Designing a small binder for a DUF2507 domain-containing protein

A tryptophan on one of the target's helices is the landmark of this binding site, offering a broad aromatic ring with acidic residues to one side and basic residues to the other. The target is a DUF2507 domain-containing protein from Bacillaceae, possibly a single domain of it, and the binder is a helical miniprotein of 92 residues. All the structures and binding effects described here are predictions drawn from computer models of the interface, not measurements.

The target sequence is MAKKKQWIDTIEELNMEVSAYSNHLLRHVLLPELLGEDEESILYWAGKSVARKLKTEQLDDLSLFFEKANWGTLSLLKEKRTEKHYELVAPLMIHERPVTLECGFLAQWTEQQTQYVTEATYEVKKKKPLTCRIIVRWDNSDPIYKD

The starting binder sequence is NRKVIKRLLRNIMILFLFGGAPEEAREVMRKIENGEVDEEGLRSALRMFVSLNPDDADQFLEHMKRIVRESGGSDELLEIIDEVEREFEESQ

Computed backbone of the complex, before any changes:
Amino acid sequence: MAKKKQWIDTIEELNMEVSAYSNHLLRHVLLPELLGEDEESILYWAGKSVARKLKTEQLDDLSLFFEKANWGTLSLLKEKRTEKHYELVAPLMIHERPVTLECGFLAQWTEQQTQYVTEATYEVKKKKPLTCRIIVRWDNSDPIYKD
Amino acid sequence: NRKVIKRLLRNIMILFLFGGAPEEAREVMRKIENGEVDEEGLRSALRMFVSLNPDDADQFLEHMKRIVRESGGSDELLEIIDEVEREFEESQ
Repeated sequence: MAKKKQWIDTIEELNMEVSAYSNHLLRHVLLPELLGEDEESILYWAGKSVARKLKTEQLDDLSLFFEKANWGTLSLLKEKRTEKHYELVAPLMIHERPVTLECGFLAQWTEQQTQYVTEATYEVKKKKPLTCRIIVRWDNSDPIYKD
Repeated sequence: NRKVIKRLLRNIMILFLFGGAPEEAREVMRKIENGEVDEEGLRSALRMFVSLNPDDADQFLEHMKRIVRESGGSDELLEIIDEVEREFEESQ
């Protein structure tokens, strides 16, 4: 599977690993405390921001990005004219924590590919390991604004 | 309604930070700190966000409406958001 992932290549240049405990502290302890009661909805917007800041429209291997980000294993289940269905298996998501960060990322990435305003939602399929179906939808009548 | 407006302003501030607009986020923070947690402060922040983020405007405004509904906010707050939406649509 293609090796051309410019920002992933930059991460690989760091040649470092972090512990699952480090991920737990940031994702499951600190971030919820900082974001408070609106964490689920705010994380969606944070995911859109990640997709924009990392210039992920150049990304050839979305699944590899998910693995490197510790978001889990992403698989495309279905592709339809105006929607895509993914399965996300996320073993590091303890206690059914929201995956709206991943949804927002996928929505923005897909919006950049299709040039239509895109939204993503998810539903939980299994709890151990956390397994979600993420549904990414756009509407061909709703193009993004051009400056 | 002051509590709901503050929640909305906090969300807008955080969204500006994620969008790489720290000066705009600081402007919203100053409104909260200076007690400008009112309808005009909300309108100003909403207008600023949609002006700078037109591709996100519809989803952003729907997100704001969801917060109002979940918080038991008044119809007046929903109308403010609708007003900003109409203004944005006319400006395209």

That tryptophan is the target's Trp45, and the binder approaches it mainly with its first and fourth helices. From the first helix, Arg7, Arg10 and Asn11 meet the target stretch from Leu34 to Asp38, while Ile14, Leu15 and Phe18 cover the target's Ile42, Trp45 and Ala46. From the fourth, Asp56, Gln59 and Phe60 gather around Trp45, and Asp55 reaches the target's Ile144 and Tyr145. Each trial alters the working design, meaning the best one so far, and is compared with it.

Trial 1 makes the substitution Pro54→Val, and predicted affinity decreases. The binder's Pro54, early in the fourth helix, only grazes the target's Tyr145. The valine variant cannot be placed reliably on the target, so its contacts are unknown. Such a light touch hardly explains the loss, though proline's rigid ring may help shape the start of the helix. Proline stays.

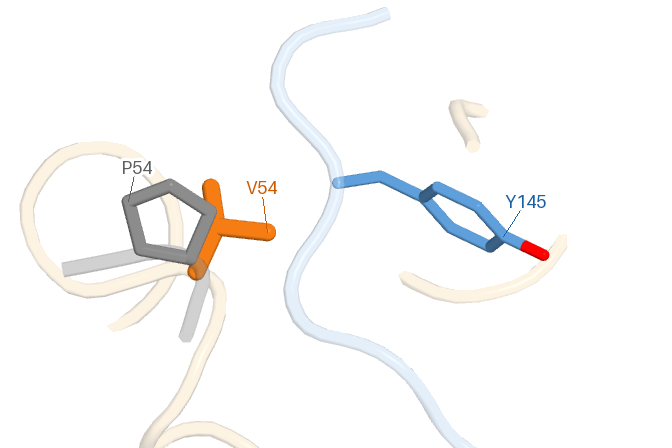
Pro54→Val beside the target's Tyr145, with the old side chain in gray, the new one in orange and target residues in blue. These views use one predicted model apiece and draw its polar contacts as dashes; the description keeps to bonds found in a majority of the models.

Trial 2 tests Arg7→Gly, which lowers predicted affinity. The binder's Arg7 lies against the target's Glu37 and forms salt bridges with Glu37 and Asp38, both in a loop. Glycine has no side chain to offer these acids and also tends to weaken helices. Either effect could contribute, and the variant has no dependable modelled position.

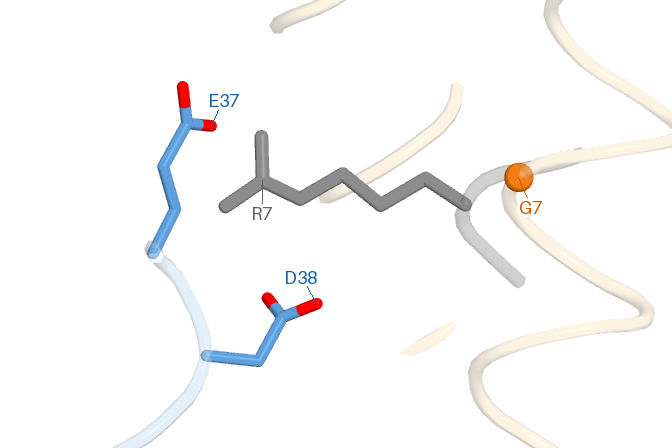
Arg7→Gly near the target's Glu37 and Asp38.

In trial 3, Arg7→Asn, predicted affinity also decreases, and the binding arrangement is again uncertain. Asparagine can make hydrogen bonds, but it is short and neutral. Taken with the glycine result, this suggests that the acidic loop is better served by arginine's reach and positive charge. The working design keeps Arg7.

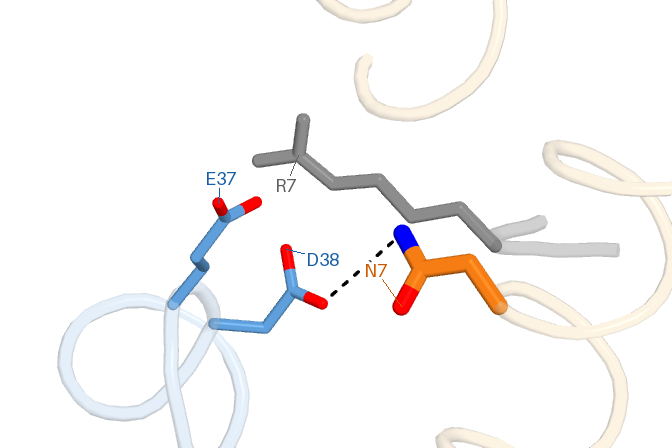
Arg7→Asn near the target's Glu37 and Asp38.

Trial 4 brings Phe18→Leu, and predicted affinity increases. Phenylalanine, on the binder's first helix, rests against the target's Ile42 and Ala46, and its backbone hydrogen-bonds to Ser49 and Lys53. Leucine retains Ala46 and the Ser49 bond, lets go of Ile42 and Lys53, and now touches Trp45. The binder's Arg10 also loses its hydrogen bond to the backbone of the target's Leu35. A smaller hydrophobic side chain plausibly fits beside the tryptophan well enough to outweigh these losses. Leu18 joins the working design.

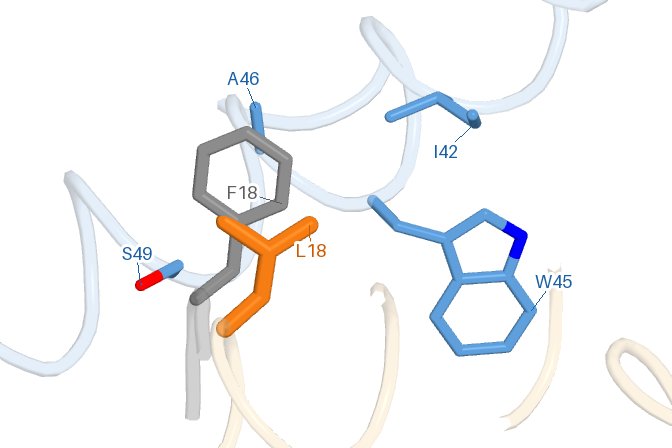
Phe18→Leu among the target's Ile42, Trp45, Ala46 and Ser49.

With Asp55→Asn in trial 5, predicted affinity rises. Both residues, on the binder's fourth helix, contact the target's Ile144 and Tyr145 and hydrogen-bond to the Tyr145 backbone. Aspartate, however, puts a negative charge near the target's Glu111. Asparagine has almost the same shape without the charge, so the likely benefit is relief from repulsion with the useful contacts preserved. Asn55 is carried forward.

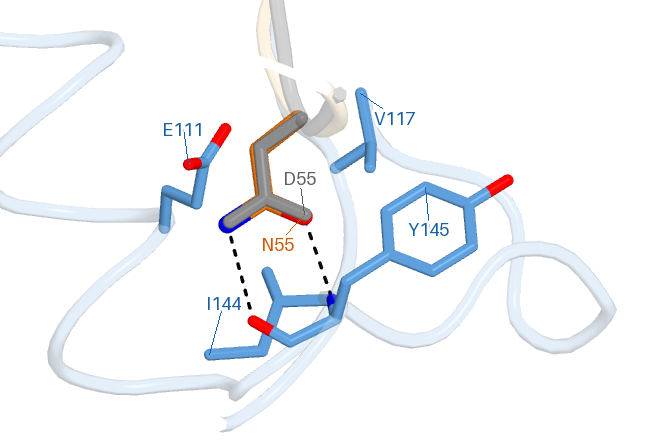
Asp55→Asn with the target's Glu111, Val117, Ile144 and Tyr145.

Trial 6 combines Leu15→Ile + Asp38→Thr + Glu62→Arg + His63→Gln, and the result is an increase in predicted affinity. Binder position 15 touches the target's Trp45 both before and after. The binder's own residue 38, in a loop, makes no lasting target contact in either form. On the fourth helix, Glu62 has no steady partner, whereas Arg62 forms a salt bridge with the target's Glu119. His63 touches the target's Ser41; Gln63 keeps that contact and also lies against Trp45 and hydrogen-bonds to it. These new interactions are plausible sources of the gain, but no substitution can be credited separately. All four enter the working design.

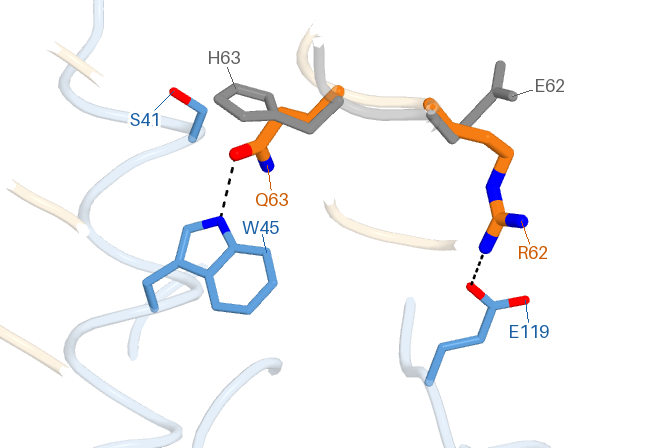
His63→Gln and Glu62→Arg with the target's Ser41, Trp45 and Glu119.

Trial 7 introduces Arg7→Asn + Ile15→Tyr + Gln59→Glu + Phe60→Gly, and predicted affinity decreases sharply. No trustworthy complex emerges, so only the old contacts can guide us. Arg7's salt bridges are no longer possible, and the binder's Ile15 and Phe60, both on the target's Trp45, become a bulkier ring and a glycine. The binder's Gln59 hydrogen-bonds to the target's Tyr44 and the Thr118 backbone while lying against Glu119, where a glutamate would risk repulsion. Any of these could matter, and the set is discarded.

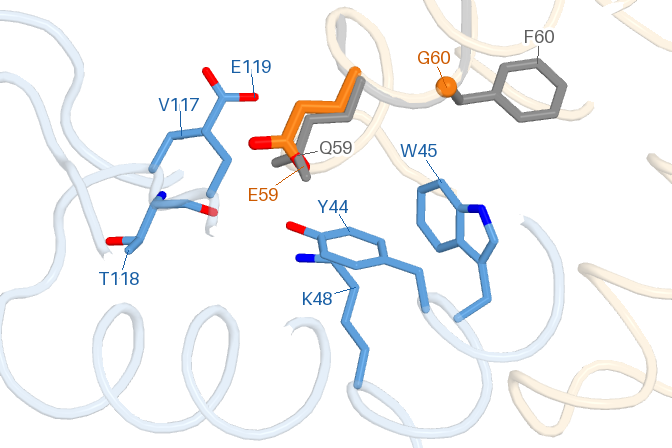
Gln59→Glu and Phe60→Gly, overlaid on the earlier design's pose, with the target's Tyr44, Trp45, Lys48, Val117, Thr118 and Glu119.

Trial 8, Ser74→Asp, leaves predicted affinity about the same. This binder loop position has no persistent contact with the target as either residue, so the added charge presumably has little to attract or repel. Serine is retained.

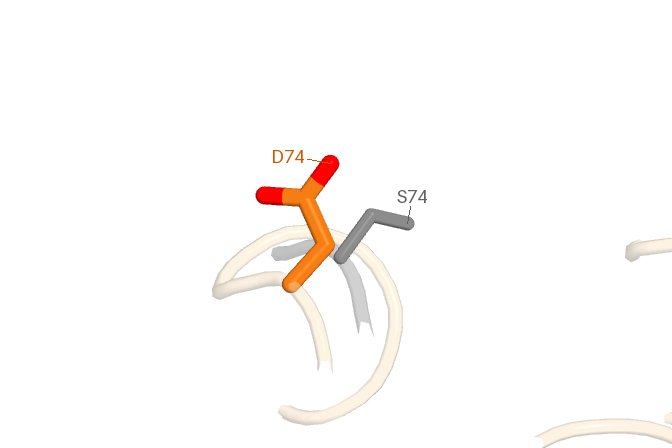
Ser74→Asp, with no target residue near enough to draw.

For Gly41→Ala in trial 9, predicted affinity is essentially unchanged. The position lies in the binder's third helix, and neither residue engages the target steadily. Alanine generally suits a helix better than glycine, but no binding benefit is predicted here, and Gly41 remains.

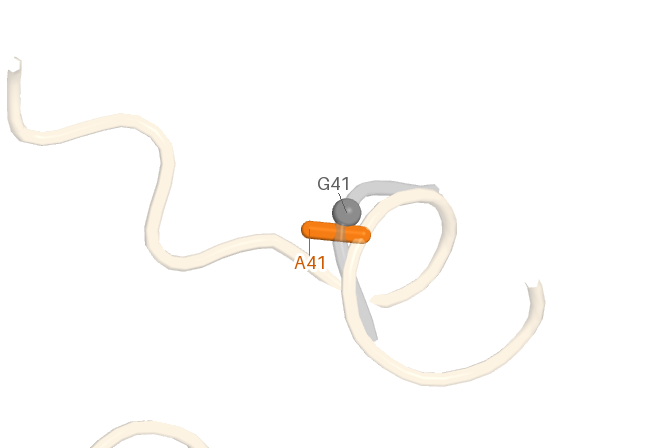
The binder's Gly41→Ala, with no target residue within drawing range.

Trial 10 applies Leu18→Gln + Asn55→Tyr + Asp56→Tyr + Phe60→Leu, giving a large decrease in predicted affinity. In the working design, the binder's Leu18, Asp56 and Phe60 all touch the target's Trp45, and Asp56 forms salt bridges with the target's Lys48 and Arg52. The variant makes position 18 polar, shrinks position 60, removes the charge at 56 and puts a large ring where Asn55 meets the target's Ile144 and Tyr145. Its placement is too uncertain to show which change matters most, and none is kept.

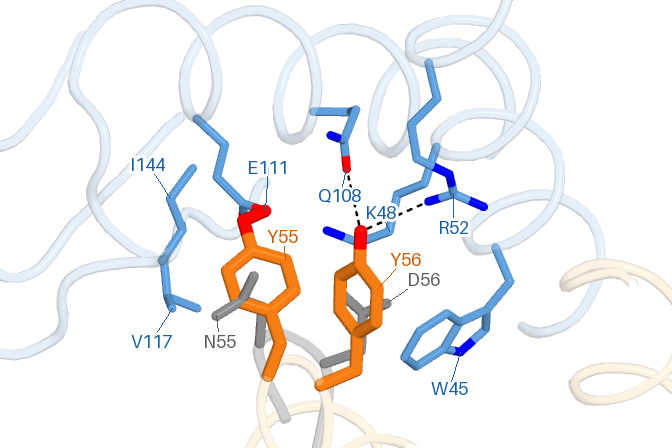
Asp56→Tyr and Asn55→Tyr with the target's Trp45, Lys48, Arg52, Gln108, Glu111, Val117 and Ile144.

In trial 11, Arg10→Ala + Ile15→Trp + Gln59→Asn + Ile67→Leu, predicted affinity falls steeply. The binder's Arg10 hydrogen-bonds to the backbone of the target's Leu34 and pairs with its Asp38, neither of which an alanine side chain can do. Tryptophan at binder position 15 may crowd the target's Trp45, and Asn59 may be too short to span the target's Tyr44 and Thr118. The binder's Ile67 only brushes the target's Asp38. Without a reliable model of the bound variant, these explanations remain conjecture. The working design stands.

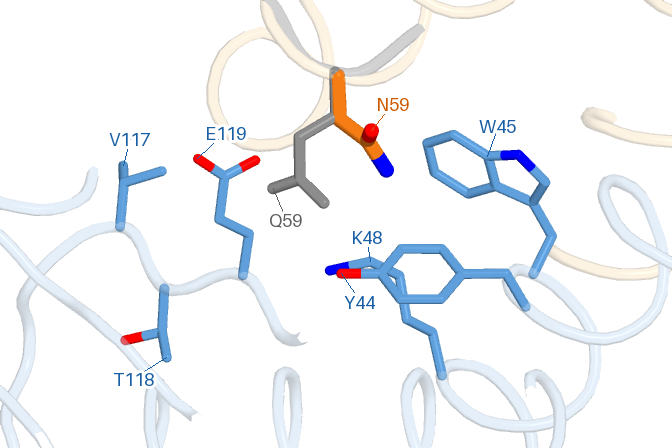
Gln59→Asn, overlaid on the earlier design's pose, with the target's Tyr44, Trp45, Lys48, Val117, Thr118 and Glu119.

Trial 12 makes Ile14→Leu + Pro54→Trp + Asp56→Gln + Phe60→Glu, and predicted affinity decreases greatly. The binder's Ile14 had been resting on the target's Ile42, and Pro54 on its Tyr145; both are reshaped. Neutral Gln56 cannot form salt bridges with the target's Lys48 and Arg52, and Glu60 replaces the ring that meets Trp45 with a charge. The bound arrangement is unresolved and the causes cannot be separated, so all four are dropped.

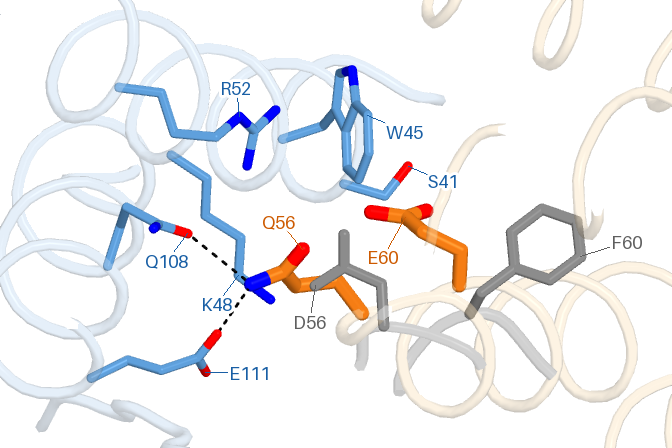
Asp56→Gln and Phe60→Glu with the target's Ser41, Trp45, Lys48, Arg52, Gln108 and Glu111.

Trial 13 tests Arg10→His + Leu18→Met + Asp56→Gly + Gln63→Arg, and a large drop in predicted affinity follows. Histidine is shorter than the binder's Arg10 and usually neutral, making it a poorer partner for the target's Asp38. Gly56 gives up the salt bridges, while Met18 and Arg63 alter side chains that fit against the target's Trp45. Once more there is no credible complex to inspect, and the mild-looking methionine cannot be judged apart from the rest. Nothing is carried forward.

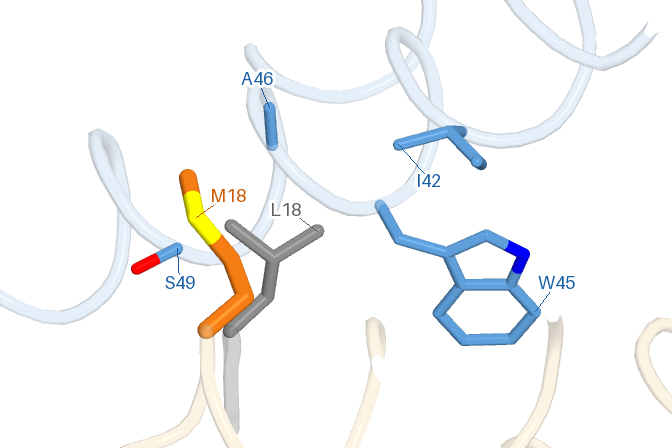
Leu18→Met, overlaid on the earlier design's pose, with the target's Ile42, Trp45, Ala46 and Ser49.

Trial 14 makes Asp56→Tyr alone, and predicted affinity decreases sharply. Tyrosine still touches the target's Trp45. It also lies against the target's Glu111, which carries the same charge as the old aspartate, and hydrogen-bonds to Gln108 and Glu111. But the salt bridges with Lys48 and Arg52 are gone.

The effects spread along the binder. Its Arg7 gains a hydrogen bond to the backbone of the target's Glu37, Phe49 reaches Trp45 and Asn55 reaches Val117. Meanwhile Pro54 loses the target's Tyr145, and Asn55 loses both Ile144 and its bond to the Tyr145 backbone. The new contacts apparently cannot repay the lost charge pairing and the disturbed neighbors. This fits the large decreases in trials 10, 12 and 13, which all replaced Asp56. Aspartate stays.

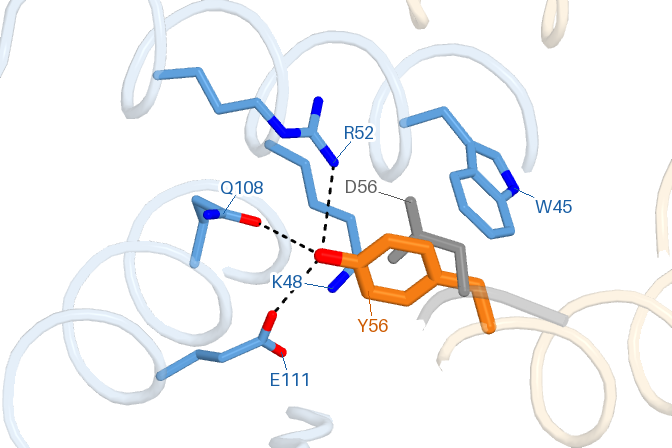
Asp56→Tyr with the target's Trp45, Lys48, Arg52, Gln108 and Glu111.

With Glu79→Arg in trial 15, predicted affinity holds roughly steady. Neither residue, on the binder's fifth helix, keeps up any contact with the target, which probably explains why even a charge reversal matters so little. Glu79 is retained.

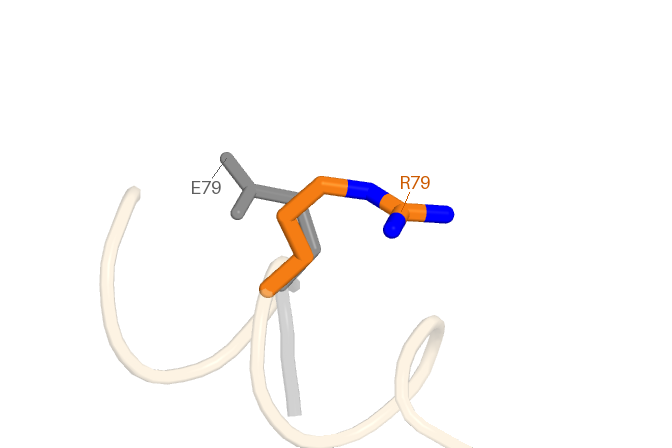
Glu79→Arg, with no target residue close enough to show.

Trial 16 combines Ile15→Val + Leu18→Tyr + Gln59→Ile + Gln63→Asp, and predicted affinity shows a large decrease. The binder's Val15 still touches the target's Trp45. Tyr18 keeps Ala46 and the backbone bond to Ser49 but trades Trp45 for Ile42, resembling the original phenylalanine. Ile59 contacts the target's Trp45 and Glu119 but lacks glutamine's hydrogen bonds to Tyr44 and Thr118. Asp63 hydrogen-bonds to Ser41 and Trp45 without nestling against them as Gln63 does. Looser packing and the lost bonds may each contribute, and the set is not adopted.

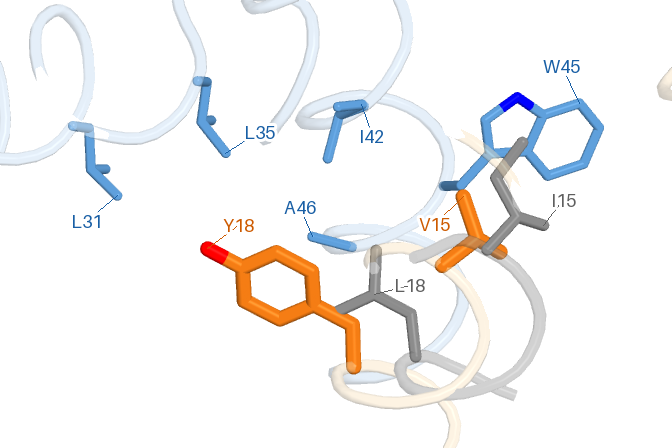
Leu18→Tyr and Ile15→Val with the target's Leu31, Leu35, Ile42, Trp45 and Ala46.

The best design overall is the one from trial 6, carrying Leu15→Ile + Phe18→Leu + Asp38→Thr + Asp55→Asn + Glu62→Arg + His63→Gln. Its predicted affinity is far higher than that of the starting binder, and its interface is modelled with confidence.

The final binder sequence is NRKVIKRLLRNIMIIFLLGGAPEEAREVMRKIENGEVTEEGLRSALRMFVSLNPNDADQFLRQMKRIVRESGGSDELLEIIDEVEREFEESQ

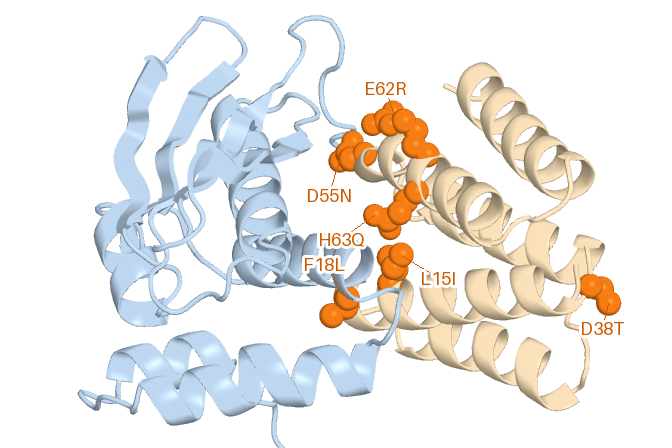
The whole final complex, with the target in pale blue, the binder in pale orange and the side chains that differ from the start as orange spheres.

For this target, the predictions favor a binder that surrounds Trp45 with well-fitting side chains and matches the charges on either side. Single substitutions give the clearest support, pointing to leucine over phenylalanine at binder position 18, arginine at 7 for the target's Glu37 and Asp38, and aspartate at 56 for its Lys48 and Arg52. They also favor proline at 54 and a neutral asparagine at 55, beside the target's Tyr145.

Contacts and grouped substitutions suggest, less firmly, hydrophobic residues at binder positions 14, 15 and 60 for the target's Ile42 and Trp45, and arginines at 10 and 62 for its Asp38 and Glu119. Glutamines suit 59, for the target's Tyr44 and Thr118, and 63, for Trp45. The predictions argue against stripping away the salt bridges, placing an acid near Glu111 without a compensating partner, or changing many fitted interface residues at once. The substitutions tried at binder positions 41, 74 and 79, away from the target, make little predicted difference.